The target is a site-specific RNA endonuclease from Muldoonvirus, or possibly one domain of it: MSAEVHIRRSKIRRMFEQQFRVLNNKIEQAMINTGYGAKFHIKYSPHFLDRVIMRDIEEKSVLDLLSSFGNEVVFEEVMDYLFLPPVPDDMKLDPNVRYRELRLEITNGKLWIGLTADKVQHSPDTYGLCCRMGIVNEKRMAGKTSTRLIDLRKD

The starting design is an 88-residue minibinder: MSSKEKAEKILAAVFDRIEVQMSEEERERAKELKRKAKRAVRKKINTEMALPEDASPEEEAEWLRRVAEEAERAYREFMALVERERRR

The predicted pose of the binder on its target:
Amino acid sequence: MSAEVHIRRSKIRRMFEQQFRVLNNKIEQAMINTGYGAKFHIKYSPHFLDRVIMRDIEEKSVLDLLSSFGNEVVFEEVMDYLFLPPVPDDMKLDPNVRYRELRLEITNGKLWIGLTADKVQHSPDTYGLCCRMGIVNEKRMAGKTSTRLIDLRKD
Amino acid sequence: MSSKEKAEKILAAVFDRIEVQMSEEERERAKELKRKAKRAVRKKINTEMALPEDASPEEEAEWLRRVAEEAERAYREFMALVERERRR
């Protein structure tokens, strides 16, 4: 990995650390404004950071898209998703239960970010959501099984 | 299942009844009224009526009964607003 890539990675990482804190404060405000008794905390994996760099995704575009999680309607959609029971580890599904989709995805039509919910909560009233994947693709179409899509192009 | 998840299931069960006699256009117009009604219930049950962390099973059961009552009251008010809008 070149020195140039290491420098860029460090700059993006520092920006993400600061801006994710700002975003998570907005999500807490959305919890307050909507009256929910729980919230989510957004984080990212090292793999996600590497994807942003390797695919040359503009970091501002990532942050702009993620800022939508602080919107009250989007917050409610995410919480409704998180309140569904997770698929059990043994894959023994109850046919009377609607389970949480394995992945959450958010898009503005150009940038797509995929997230997973943590299986174990670190705090009693806060769910973890981890950014795993990012792709710029204006031709990408919905249709993946076990993915909950938040499509900001729709009302 | 947590108490908050149980409460949300009650809210969904109460508010999802509305769609039986409504056209798609009427359902779309009612979405914002429904969202606002549900937010009002959530604020009440998670602040004024909040269940203590150390609540017993009996306290949880009573709390859920009150959640259901509040959701039903808010649903009736929401439906009254929908009906008023239809008459315009």
């Amino acid at each position: 990995m070149s020195a140039e890539v290491h420098i860029r990675r460090s700059k993006i990482r520092r920006m993400f650390e600061q801006q994710f804190r700002v975003l998570n404060n907005k999500i807490e405000q959305a919890m307050i404004n909507t009256g929910y008794g729980a919230k989510f905390h957004i984080k990212y994996s090292p793999h996600f950071l590497d994807r942003v760099i390797m695919r040359d995704i503009e970091e501002k575009s990532v942050l702009d898209l993620l800022s939508s999680f602080g919107n009250e309607v989007v917050f409610e959609e995410v919480m409704d998703y998180l309140f569904l029971p997770p698929v059990p580890d043994d894959m023994k599904l109850d046919p009377n239960v609607r389970y949480r989709e394995l992945r959450l995805e958010i898009t503005n039509g150009k940038l797509w970010i995929g997230l997973t919910a943590d299986k174990v909560q670190h705090s009693p009233d806060t769910y973890g959501l981890c950014c795993r994947m990012g792709i710029v693709n204006e031709k990408r179409m919905a249709g993946k099984t076990s993915t909950r899509l938040i499509d900001l192009r729709k009302d | 299942m947590s108490s908050k998840e149980k409460a949300e299931k009650i809210l969904a069960a109460v508010f999802d009844r509305i769609e039986v006699q409504m056209s798609e256009e009427e359902r779309e117009r009612a979405k914002e009224l429904k969202r606002k009604a549900k937010r009002a219930v959530r604020k009440k049950i998670n602040t004024e009526m909040a269940l203590p962390e150390d609540a017993s099973p009996e306290e949880e059961a009573e709390w859920l009964r009150r959640v259901a009552e509040e959701a039903e009251r808010a649903y009736r008010e929401f439906m009254a607003l929908v009906e008023r809008e239809r008459r315009r």

The binder's first two helices face a site that includes the target's loop around G35 and Y36, helical residues E72, V73, E76, D80 and F83, and Y127 on a strand. Every structure and binding outcome here is computed, not measured.

## Positions 39, 42 and 43

Should R39->W, R42->H and K43->Y be expected to gain binding? In helix 2, R39 forms salt bridges with target E72 and E76, R42 hydrogen-bonds to target Y36, and K43 to the target's N33 backbone.

No, predicted binding falls sharply, and no reliable pose emerges. Removing so much positive charge near acidic residues may be responsible, though the swaps cannot be judged separately.

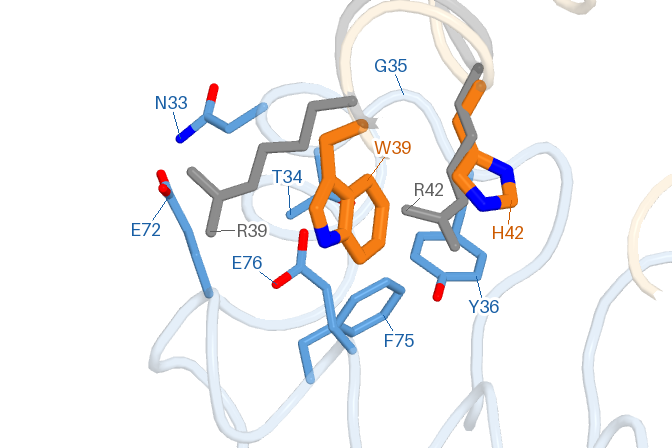
R39->W and R42->H, overlaid on the earlier pose near target Y36, E72 and E76, with old side chains gray, new ones orange and target residues blue. Here and below, any dashes link polar atoms that lie close in one sampled model; the text counts only contacts that most of the models share.

## Position 43

With K43->H alone, replacing the lysine that reaches the target's N33 backbone, would the binder hold on more firmly?

No, less firmly, the prediction says. H43 makes no lasting contact, probably because histidine lacks lysine's reach.

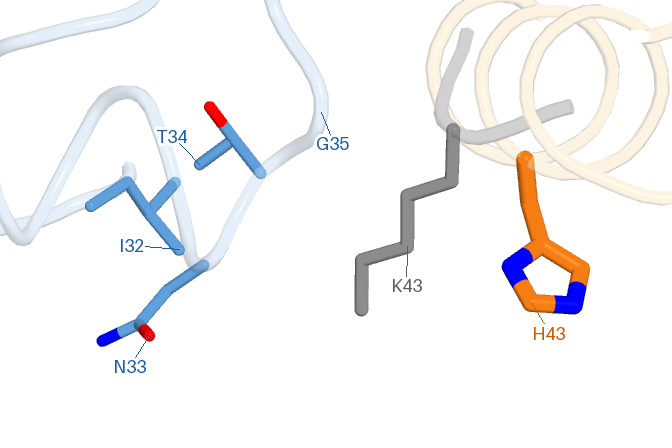
K43->H beside target N33 and T34.

## Position 5

In what direction, if any, would E5->D move binding? In helix 1, E5 rests against target F83 and hydrogen-bonds to target Y127.

Downward, as modelled. D5 only grazes both, suggesting that one carbon less leaves it too short in this pose.

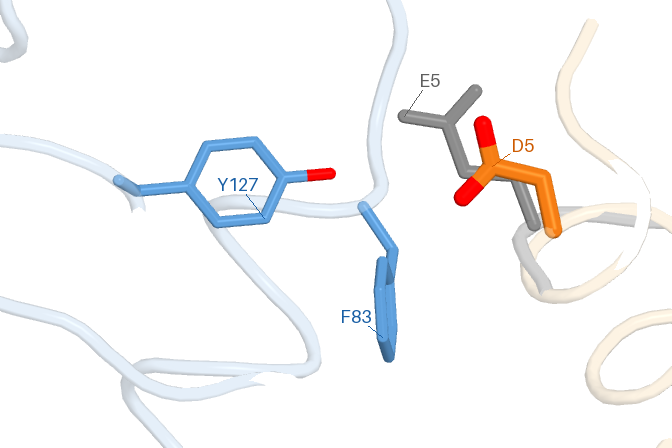
E5->D with target F83 and Y127.

## Positions 8, 14 and 46

Do E8->M, V14->A and N46->F make a gain-of-binding variant? E8 lies against target Y36 and F83, close to the like-charged D80. V14 has no stable target contact, and N46 hydrogen-bonds to the target's G35 backbone.

No, the variant loses predicted binding. M8 keeps the aromatic contacts, but F46 merely brushes G35, the pose shifts, and binder K4 loses its bonds to target G37 and D125. These losses may outweigh any relief from charge repulsion.

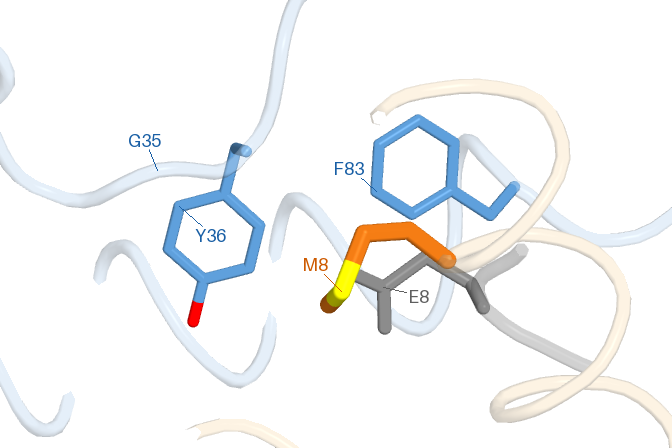
E8->M with target G35, Y36 and F83.

## Positions 8, 35 and 43

Would E8->Y, R35->N and K43->H give a firmer hold? E8 touches target Y36 and F83, R35 lies against target V73 and pairs with E76, and K43 bonds to the target's N33 backbone.

No, the computed hold is far weaker, with no dependable pose. K43->H already hurts alone and asparagine cannot form R35's salt bridge, so tyrosine's own effect remains unknown.

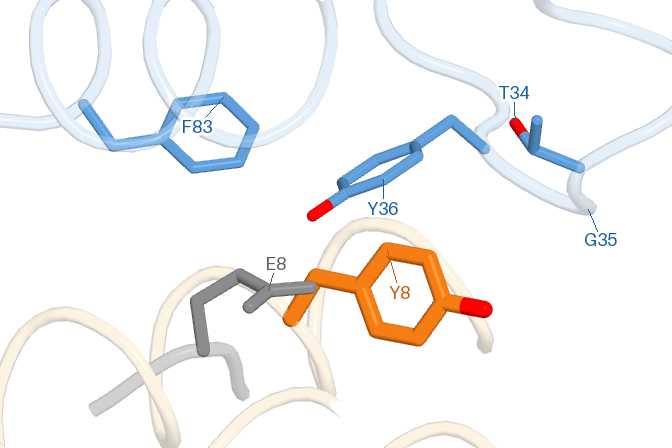
E8->Y with target G35, Y36 and F83.

## Positions 46, 70 and 76

Which way would N46->F, E70->K and R76->E move binding? N46 touches target G35 and G37, while the other two sit in binder helix 3 without steady target contact.

Downward, by prediction. None of the new residues engages the target, and the pose shifts. Both variants containing F46 lose the backbone hydrogen bond, which phenylalanine's side chain cannot make, but neither isolates that cost.

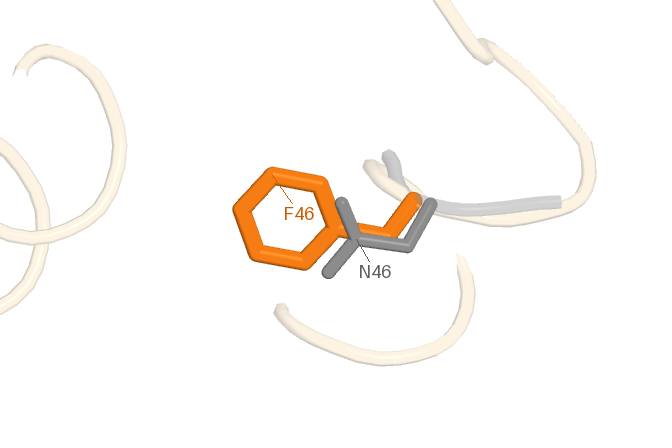
N46->F, with the old binder overlaid on the new pose and no target residue near enough to draw.

## Positions 5, 8 and 16

Should E5->D, E8->F and D16->E count as a gain? E5 touches target F83 and Y127, E8 lies against target Y36 and F83 near D80, and D16 has no regular partner.

Yes, predicted binding improves, and all three swaps carry forward. In a shifted pose, F8 nestles against target G35, Y36 and F83, while E16 touches L84 and forms a salt bridge with R148. A ring among rings and a longer acid plausibly help. D5, unfavorable alone, makes only glancing contacts.

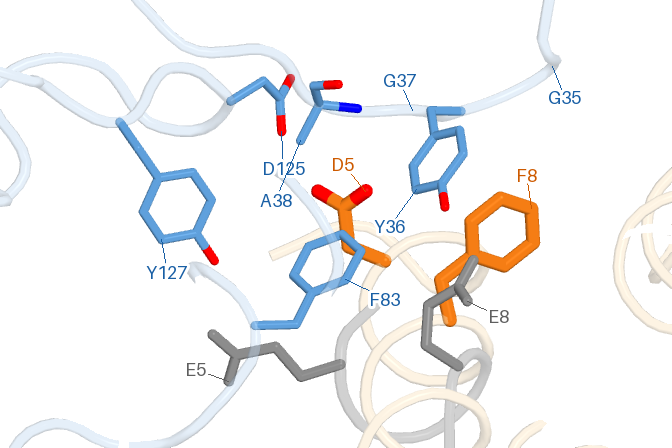
E8->F and E5->D with target G35, Y36, F83 and Y127.

## Positions 8, 9 and 16

Would the binder grip more firmly with F8->E, K9->R and E16->K? In the best design so far, F8 meets target G35, Y36 and F83, K9 contacts target F83 and Y127, and E16 pairs with target R148.

No, its predicted grip is much weaker. The pose shifts, E8 puts negative charge back near target D80, R9 touches target P85 instead, and K16 finds no partner. Both charge changes look poorly matched to this surface.

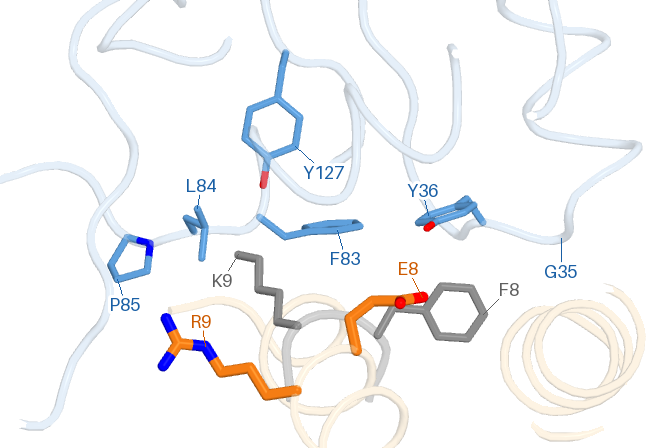
F8->E and K9->R with target Y36, F83, P85 and Y127.

## Position 35

In what direction would R35->G move binding? Binder R35 now rests on target V73.

Steeply downward, in the model. The glycine makes no lasting contact. Losing that packing and a positive charge near an acidic surface probably matters, and glycine may also loosen helix 2.

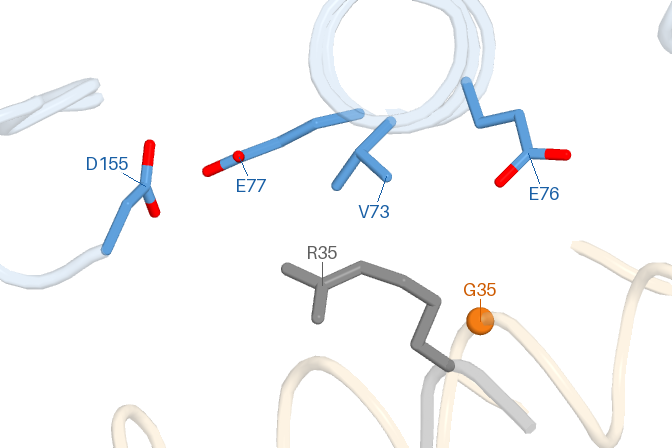
R35->G with target V73, E76, E77 and D155.

## Position 19

Should E19->M be considered a gain-of-binding variant? E19, in helix 1, has no consistent contact with the target.

No, predicted binding is about the same, and the swap is not kept. M19 makes no steady contact either, and the changes elsewhere, including a salt bridge from binder E16 to target R98, bring no clear net benefit.

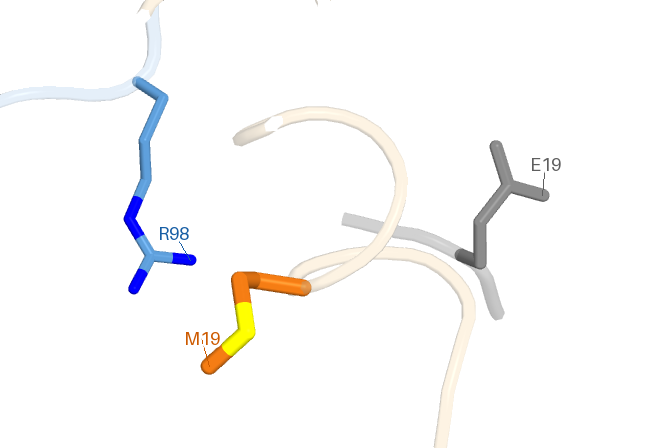
E19->M near target R98, with the old binder overlaid on the new pose.

## Position 36

Would K36->E, at a helix 2 position without regular target contact, make the binder hold more firmly?

Yes, more firmly by prediction, and the swap is kept. E36 does not engage the target either. Binder R39 gains packing against target E76 while binder I18 leaves target R98, but these contacts do not clearly explain the gain.

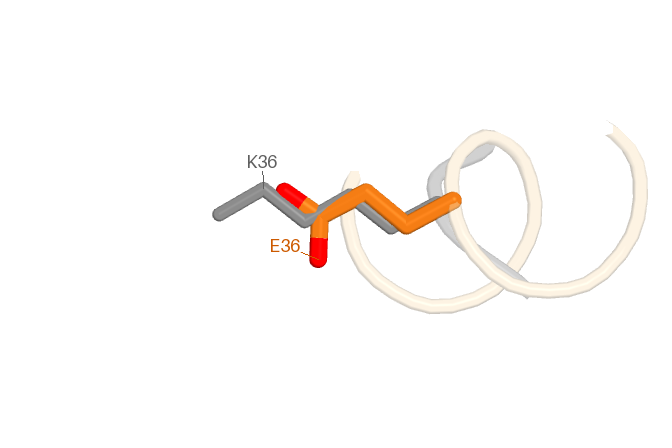
K36->E, with no target residue near enough to draw.

## Positions 12, 19 and 34

Where would A12->V, E19->M and K34->L take binding? A12 touches target D80, while E19 and K34 have no stable target partners.

Upward, as computed, and all three carry forward. V12 covers target D80, F83 and L84, M19 now lies against target R98, and L34 stays out of contact. Salt bridges appear from binder E16 to R98, and from binder K31 and R35 to target D155. Valine may fill the nonpolar patch better, though its contribution is not isolated.

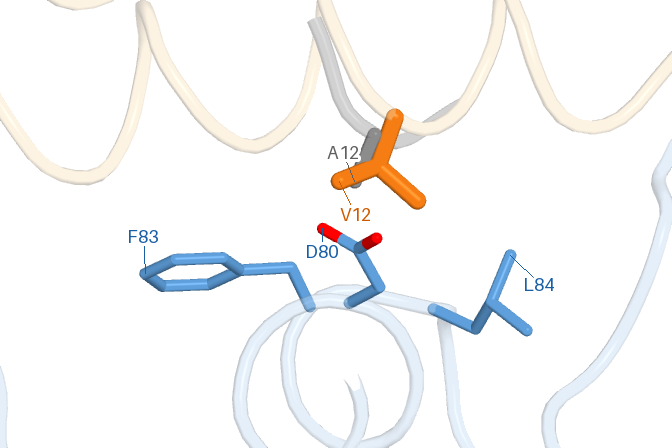
A12->V with target D80, F83 and L84.

## Positions 9, 38 and 42

Should K9->Q, K38->G and R42->A be expected to gain binding? K9 rests on target F83, K38 pairs with target D80, and R42 both hydrogen-bonds to target Y36 and forms a salt bridge with target E76.

No, predicted binding drops heavily, and no trustworthy pose remains. Stripping basic side chains from opposite the target's acidic helix is the likely cause, though no single swap can be blamed.

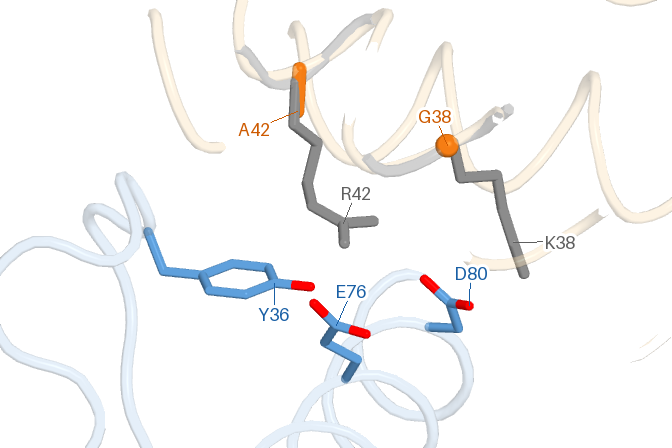
R42->A and K38->G, overlaid on the earlier pose with target Y36, E76 and D80.

## Position 8

With F8->E alone, replacing the ring that meets target G35, Y36 and F83, would the hold be firmer?

No, the modelled hold is far weaker. E8 keeps only its F83 contact and sits near the like-charged D80, while binder R35 and R42 lose salt bridges. This single swap shows that phenylalanine is strongly favored over glutamate here, probably for both packing and charge.

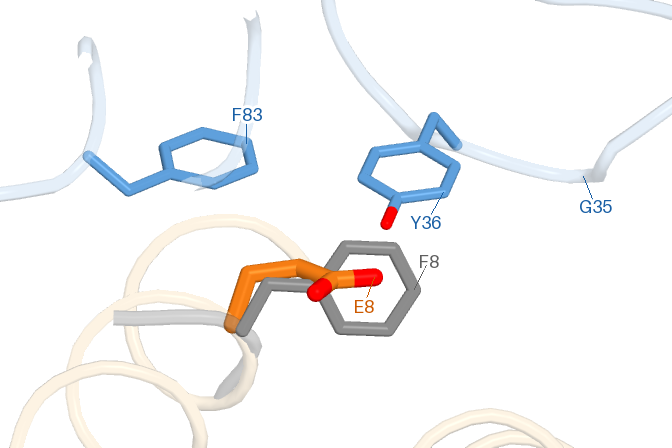
F8->E with target G35, Y36 and F83.

## Positions 8, 19 and 28

In what direction would F8->L, M19->L and E28->L move binding? F8 sits against target G35, Y36 and F83, M19 against target R98, and E28 against target K154.

Far downward, the prediction says. L8 retains Y36 and F83 but misses G35, L19 loses R98, and L28 scarcely reaches K154. Leucine may lack the reach needed at these positions, though the losses cannot be apportioned.

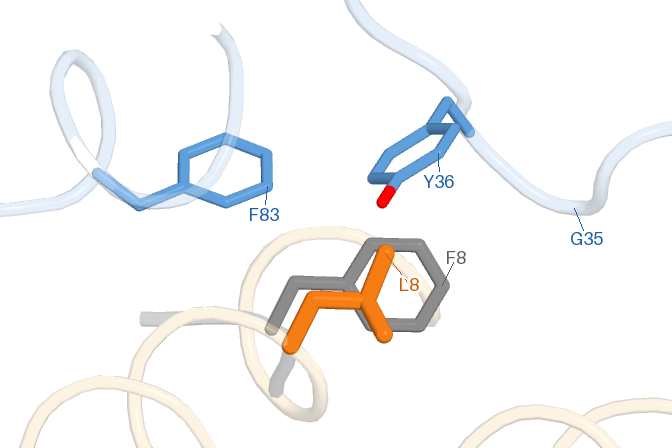
F8->L with target G35, Y36 and F83.

## What the target favors

The best design overall carries E5->D, E8->F, A12->V, D16->E, E19->M, K34->L and K36->E. Its predicted binding is far better than the starting design's, and its interface is modelled with confidence: MSSKDKAFKILVAVFERIMVQMSEEERERAKELLREAKRAVRKKINTEMALPEDASPEEEAEWLRRVAEEAERAYREFMALVERERRR

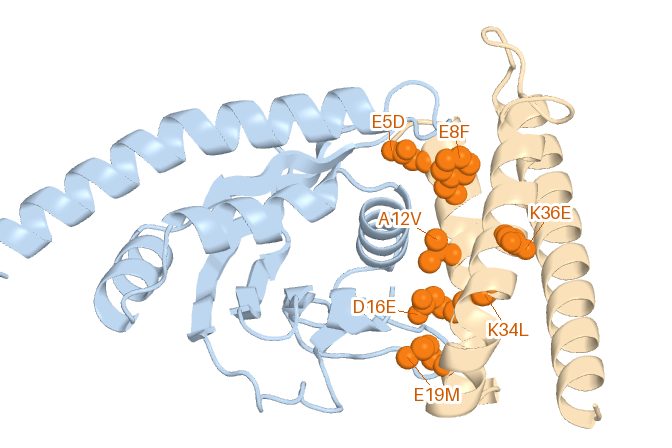
The final complex, with the target pale blue, the binder pale orange and side chains that differ from the start as orange spheres.

On helix 1, the predictions favor phenylalanine at position 8, against target G35, Y36 and F83. With less direct evidence, they favor valine at 12 beside F83 and L84, glutamate at 16 facing R98 and R148, and methionine at 19 against R98.

On helix 2, they favor long, basic side chains: K31 and R35 toward target D155, K38 toward D80, and R39 and R42 toward E76. Polar K43 and N46 appear to suit the backbone of the target's N33 to G35 loop. Glutamate at binder position 36 also helps, for unclear reasons.

The predictions argue against glutamate at 8, glycine at 35 and histidine at 43. From combined swaps, they also caution against phenylalanine at 46 and against removing the positive charges that face the target's acidic helix.